# Nanobody substitutions against a betaproteobacterial HMA domain

The target was an HMA (heavy-metal-associated) domain-containing protein from Betaproteobacteria. Its binding site lay mainly on β-strands, with neighboring loop and helix residues.

Target sequence: MQHIVLNISGMTCGGCTNSVKRVLSALPGVNAVNVSLEHANAEVEFDPAKSSVETLKHAIETAGFEVA

Starting nanobody (VHH): QVQLQESGGGLVQPGGSLRLSCAASGLTDSIILMGWFRQAPGKEREFVAMISWTFGSTDYADSVKGRFTISRDNGKNTVYLQMDSLKPEDTAVYYCAAVVGEATNQRDPRYYNSWGQGTQVTVSS

Here is the predicted structure of the unmutated complex.
């Protein structure tokens, strides 16, 4: 399993964090997601054979947020 | 700001055990990952182990897997490294480190934003 932390711009409320958590959790190989509004980030544990850092970033961007 | 303080280092014979402790203070609610790195004289700092603060899951360097165990204390901002079956090649300064921001590789020391001062572990007969 790989552990990453991505900084996310544009999350301003709890609905935003739920949207990010939902799109990340739907990706193949994602085992756990924690999205923090206070820290403006997401911690993701995932299988790098099934998803990549770039796929995770793209999912967040498609949901309407910017990955720094 | 997160401050880290290691303890528990020392001199031990091959096959022996030590337990390192790392106490975190300051803005500890911003900690995402905690880890241990080590640096032997003339070598680059290398990854030893990490634990996710949120998920509790762990990762180990292949060279220590099965011999070292990383853990955290519930209710305290303290991480431990139990080192068993110590070998002379484990001799190094051991550093506690924390990720409080972006990291795309949990084994890469460049993503660890806070560091302790280090504690010496010497394994010698």
């Amino acid at each position: 399993m790989q552990h990453i932390v991505l900084n996310i711009s544009g999350m301003t409320c709890g609905g935003c964090t739920n949207s990010v958590k939902r799109v990340l959790s739907a990706l193949p190989g994602v085992n756990a997601v924690n999205v923090s509004l206070e820290h403006a980030n997401a911690e993701v544990e995932f299988d790098p054979a099934k998803s990549s850092v770039e796929t995770l970033k793209h999912a967040i961007e498609t949901a309407g947020f910017e990955v720094a | 700001q997160v401050q880290l303080q290691e303890s528990g280092g020392g001199l031990v014979q091959p096959g022996g055990s030590l337990r390192l402790s790392c106490a975190a203070s300051g803005l500890t609610d911003s900690i995402i990952l905690m880890g241990w790195f080590r640096q032997a004289p003339g070598k680059e700092r290398e990854f030893v182990a990490m634990i996710s603060w949120t998920f509790g899951s762990t990762d180990y360097a292949d060279s220590v897997k099965g011999r070292f165990t990383i853990s955290r204390d519930n209710g305290k901002n303290t991480v431990y490294l139990q080192m068993d079956s110590l070998k002379p090649e484990d001799t190094a300064v051991y550093y506690c480190a924390a990720v409080v921001g972006e990291a795309t590789n949990q084994r890469d020391p460049r993503y660890y934003n806070s560091w302790g001062q280090g504690t010496q572990v010497t394994v010698s007969s």

Numbering runs sequentially along each chain, not by an antibody scheme. All structures and binding effects here were computed, and only experiments could confirm them. Substituted residues belong to the nanobody, and the partners they touch belong to the target.

## Ile32Leu and Thr54His

Ile32 (CDR1) rested against Val5 and Glu43, while Thr54 (CDR2) touched Asn34 and hydrogen-bonded to Glu43. The mutant was predicted to bind about as tightly as the starting design, which was retained. Leucine kept the same partners. Histidine lost Asn34 but packed against Glu43 and preserved the hydrogen bond, probably an even trade.

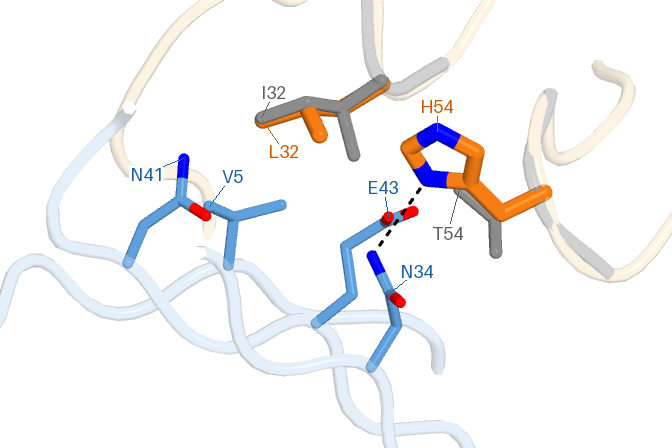
Ile32Leu and Thr54His near target Val5, Asn34, Asn41 and Glu43, with old side chains gray, new ones orange and target residues blue. Throughout, dashed lines are the polar contacts of just the one model drawn; the discussion ignores those that don't recur across predictions.

## Gly101Met and Thr104Ala

In CDR3, Gly101 grazed Val5 and Asn7. Thr104 packed against Val53, its backbone hydrogen-bonding to Gln2. These substitutions loosened predicted binding and yielded no reliable pose. Methionine may have crowded the loop, or alanine may have been too short to reach Val53.

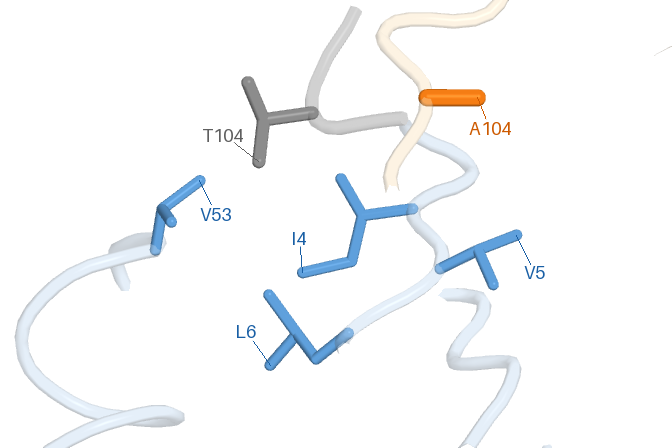
Thr104Ala, overlaid on the earlier pose, near target Ile4, Val5, Leu6 and Val53.

## Ser30Gly and Ser57Asn

Ser30 (CDR1) brushed His39, and Ser57 (CDR2) hydrogen-bonded to His3 and Glu45. Following the substitutions, computed binding was reduced. With no dependable pose, the cause was unclear, though asparagine may have been too large for serine's place.

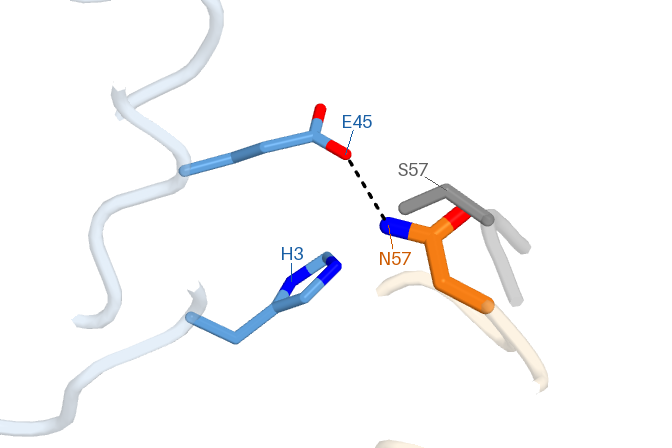
Ser57Asn beside target His3 and Glu45.

## Glu102Ser and Ala103Phe

Glu102 (CDR3) lightly contacted Val5, Asn7 and Ala68, while Ala103 paired backbone to backbone with Val5. The modelled complex was weaker than the starting one, and its geometry was uncertain. A bulky ring could have disturbed that close pairing.

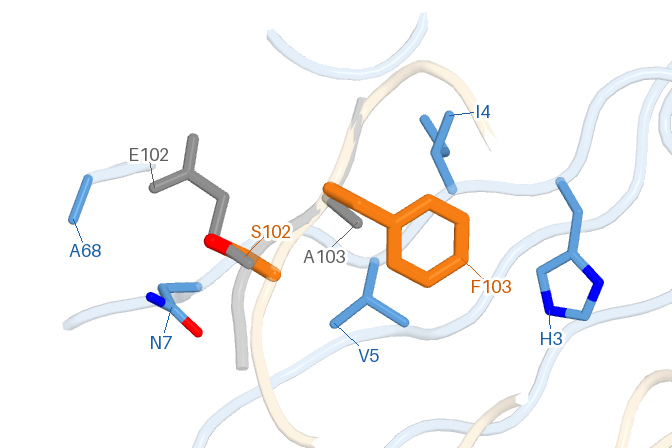
Ala103Phe and Glu102Ser near target His3, Ile4, Val5, Asn7 and Ala68.

## Ser52Asp and Phe55Trp

In CDR2, Ser52 hydrogen-bonded to Glu43, and Phe55 lay across Ala32, Val33, Asn34, Glu43 and Glu45. This pair weakened predicted binding and left the pose unresolved. Aspartate might have repelled Glu43, and tryptophan might have overfilled the patch.

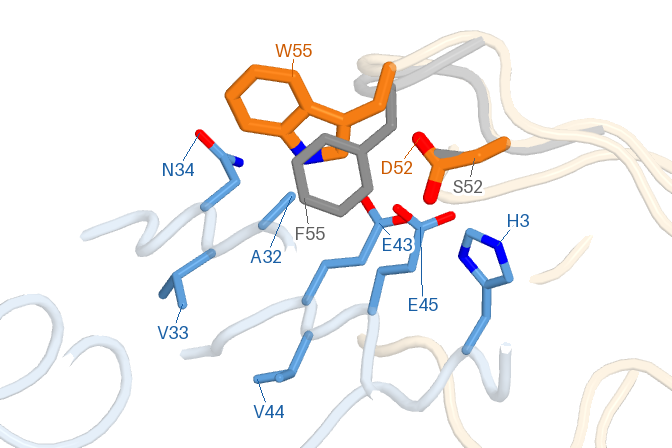
Phe55Trp and Ser52Asp, overlaid on the earlier pose, near target His3, Ala32 to Asn34 and Glu43 to Glu45.

## Phe55Val and Glu102Gln

Phe55 covered that broad patch, whereas Glu102 only skimmed the target. With both replaced, expected binding fell and no convincing pose emerged. Valine's smaller surface was the likelier cause, although it was not tested alone.

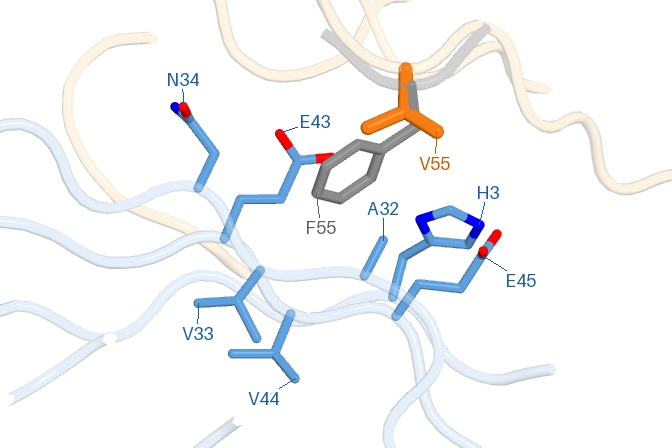
Phe55Val, overlaid on the earlier pose, near target His3, Ala32 to Asn34 and Glu43 to Glu45.

## Ile32Leu and Ser57Tyr

Ile32 contacted Val5 and Glu43, and Ser57 bridged His3 and Glu45. The mutant was predicted to bind less tightly than the starting design, without a trustworthy pose. Leu32 had been tolerated earlier, so suspicion fell on tyrosine's bulk.

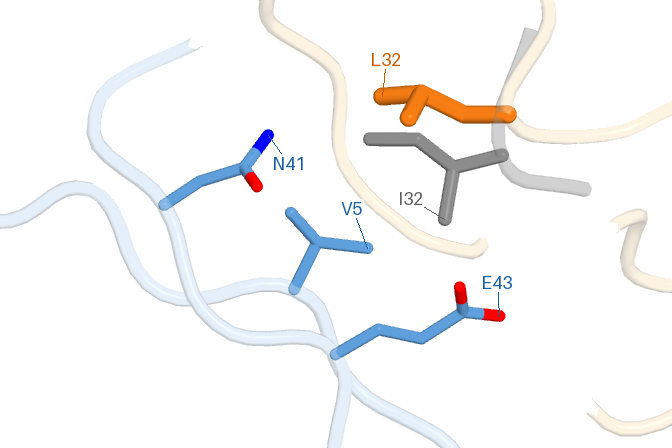
Ile32Leu near target Val5, Asn41 and Glu43.

## Thr54Glu and Thr104His

Thr54 hydrogen-bonded to Glu43, and Thr104 sat against Val53. Together, the substitutions loosened modelled binding, and the nanobody could not be placed reliably. Glutamate would bring a like charge toward Glu43, while histidine may have fitted poorly beside Val53.

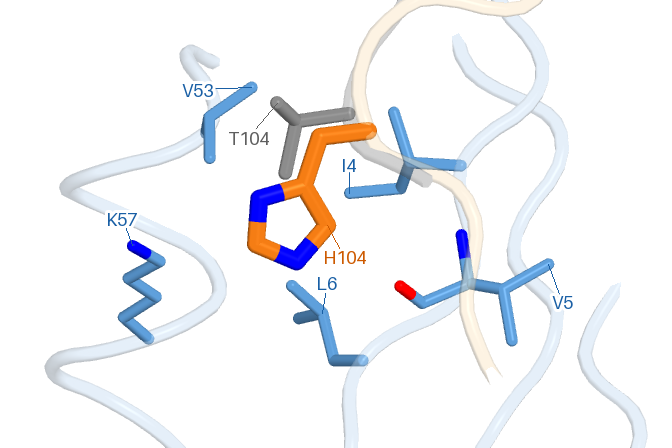
Thr104His, overlaid on the earlier pose, near target Ile4, Val5, Leu6, Val53 and Lys57.

## Ile32Tyr and Thr104Val

Ile32 packed against Val5 and Glu43, and Thr104 contacted Gln2 and Val53. Following these substitutions, predicted binding was greatly enhanced, making this the best design so far.

Tyr32 kept the packing and added a hydrogen bond to Asn41. Val104 retained threonine's contacts, with a methyl replacing the hydroxyl, which plausibly suited nonpolar Val53. Elsewhere on the nanobody, Thr54 gained packing with Glu43 and Phe55 with Val44, while Ser52 lost its hydrogen bond to Glu43. Neither substitution could be credited alone.

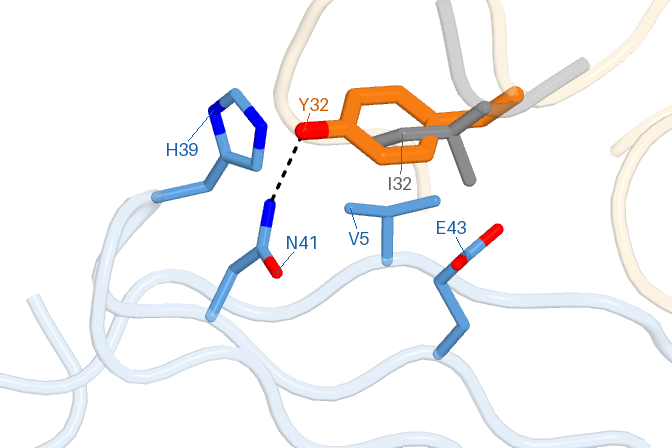
Ile32Tyr near target Val5, His39, Asn41 and Glu43.

## Ser52Thr and Phe55Tyr

Ser52 now only grazed His3, and Phe55's patch included Val44. The modelled complex was far weaker than with the best design so far, and no firm pose was found. Both substitutions were chemically modest, so the added methyl or hydroxyl may have met a tight fit.

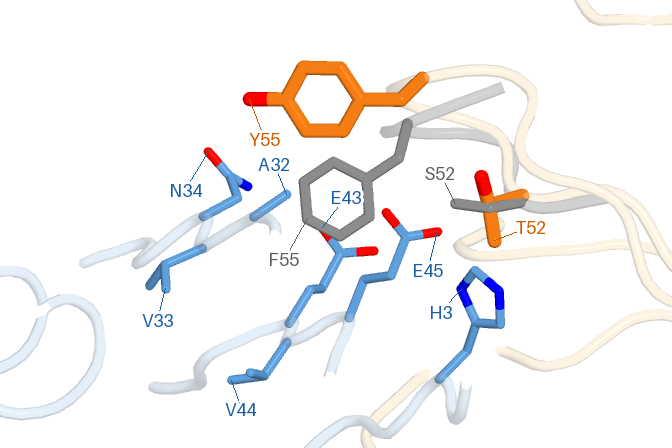
Phe55Tyr and Ser52Thr, overlaid on the earlier pose, near target His3, Ala32 to Asn34 and Glu43 to Glu45.

## Glu102Ser and Ala103Ser

Glu102 still brushed Val5, Asn7 and Ala68, and Ala103 still paired with Val5. The serines roughly preserved predicted binding and were not carried forward. Ser102 lost the faint Ala68 contact, while Ser103 kept the backbone hydrogen bond. This suggested that phenylalanine had caused the earlier Glu102Ser/Ala103Phe loss, although the background differed.

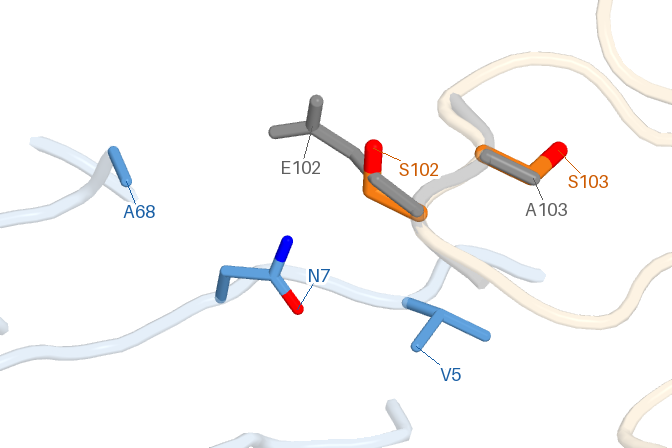
Ala103Ser and Glu102Ser near target Val5, Asn7 and Ala68.

## Ser57Ile and Ala103Arg

Ser57 now hydrogen-bonded only to Glu45, and Ala103 lay along Val5. After these substitutions, computed binding was sharply reduced, with no credible pose. Isoleucine may have crowded Glu45, or arginine's charge may have suited the surface around Val5 poorly.

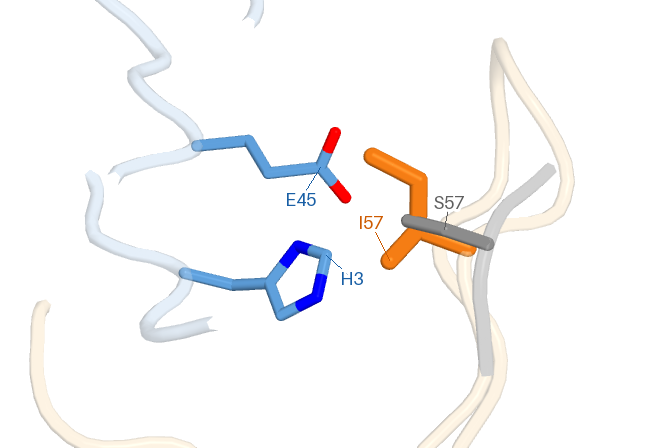
Ser57Ile, overlaid on the earlier pose, beside target His3 and Glu45.

## Thr54Arg and Ser57Gly

Thr54 packed against Asn34 and Glu43 and hydrogen-bonded to the latter, while Ser57 bonded to Glu45. The mutant was predicted to bind more tightly than the best design so far, and replaced it.

Arg54 kept the packing and formed a salt bridge with Glu43. Gly57 gave up its hydrogen bond, only skimming His3 and Glu45. Nanobody Leu33 and Ser52 came to rest on target His3, while nanobody Gln106 lost that contact. Charge pairing, extra room at position 57, or both could explain the gain.

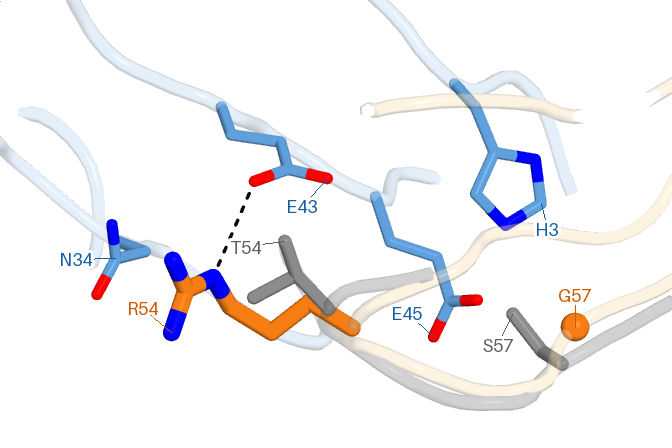
Thr54Arg and Ser57Gly near target His3, Asn34, Glu43 and Glu45.

## Glu102Arg and Ala103Met

Glu102 made only glancing contacts, and Ala103 held Val5 through its backbone. Introduced into the best design so far, these substitutions tightened predicted binding and were carried forward.

Met103 kept the backbone pairing and added packing against His3 and Ile4. Its flexible, uncharged side chain may have fitted where phenylalanine and arginine seemed not to. Arg102 hydrogen-bonded to the Ala68 backbone but approached the like charge of Lys57, so its net contribution was uncertain. Nanobody Ser52 lost its packing with His3.

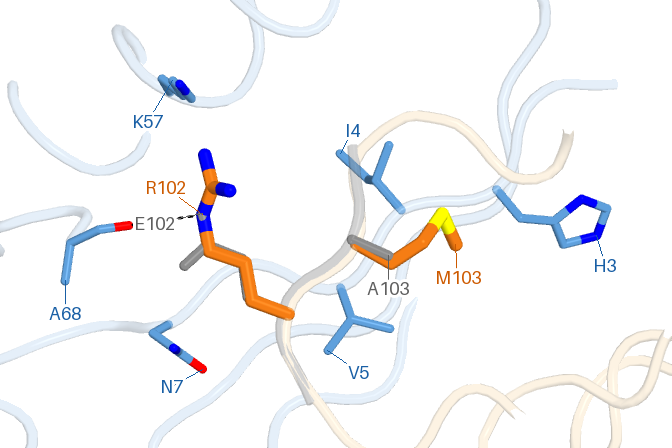
Ala103Met and Glu102Arg near target His3, Ile4, Val5, Asn7, Lys57 and Ala68.

## Tyr32Met and Phe55Ile

Tyr32 contacted Val5, Glu43 and Asn41, and Phe55 spanned its usual patch. Following these substitutions, modelled binding was greatly reduced.

Met32 retained only Val5, and Ile55 no longer reached Glu45. The nanobody also lost the Arg54 salt bridge to Glu43 and the Arg102 bond to Ala68, though its Ser52 regained Glu43 and its Gln106 regained His3. The aromatic rings had probably helped position neighboring contacts.

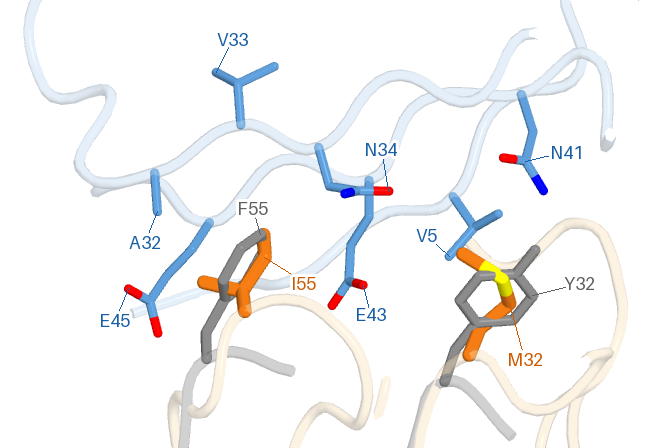
Phe55Ile and Tyr32Met near target Val5, Ala32 to Asn34, Asn41, Glu43 and Glu45.

## Gly57Leu and Gly101Ile

Gly57 lay lightly against His3 and Glu45, and Gly101 against Val5. The complex was predicted to be far weaker than with the best design so far, and its pose was unreliable. Either site may have lacked room for a large side chain or needed glycine's backbone freedom.

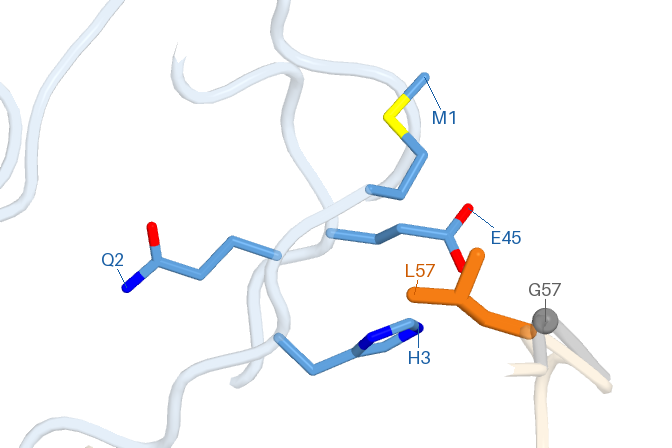
Gly57Leu, overlaid on the earlier pose, near target Met1, Gln2, His3 and Glu45.

## What this target wants from a binder

The best design overall carried Ile32Tyr, Thr54Arg, Ser57Gly, Glu102Arg, Ala103Met and Thr104Val. It had a confidently modelled interface and far stronger predicted binding than the starting nanobody.

Final sequence: QVQLQESGGGLVQPGGSLRLSCAASGLTDSIYLMGWFRQAPGKEREFVAMISWRFGGTDYADSVKGRFTISRDNGKNTVYLQMDSLKPEDTAVYYCAAVVGRMVNQRDPRYYNSWGQGTQVTVSS

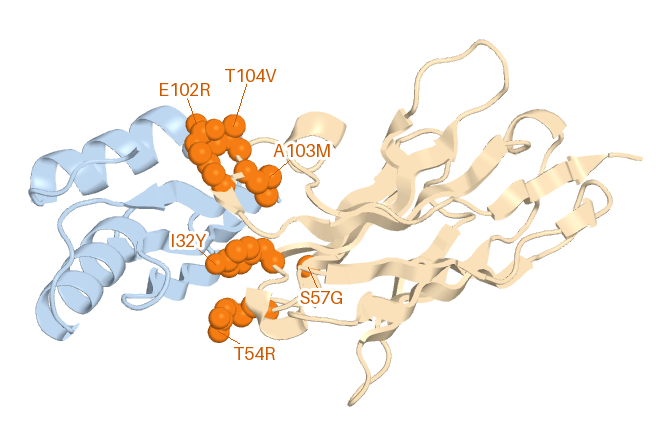
The final complex, with the target pale blue, the nanobody pale orange and side chains differing from the start as orange spheres.

In CDR1 and CDR2, the predictions favored tyrosine at 32, packing against target Val5 and Glu43 while bonding to Asn41. They favored arginine at 54, pairing with target Glu43 and bonding to Asn34, and phenylalanine at 55, lying across the strands. Nanobody Leu33 and Met50 supported this by packing against target His3.

In CDR3, they favored backbone bonds from 103 and 104 to target Val5 and Gln2, with flexible, nonpolar methionine at 103 and compact valine at 104. Nanobody Arg102 and Gln106 added hydrogen bonds to the target backbone near its termini.

The predictions disfavored replacing Phe55, enlarging positions 57 or 101, putting phenylalanine or arginine at 103, and placing acidic residues at 52 or 54, near target Glu43. Because every mutant carried a pair of substitutions, these single-position preferences remain inferences.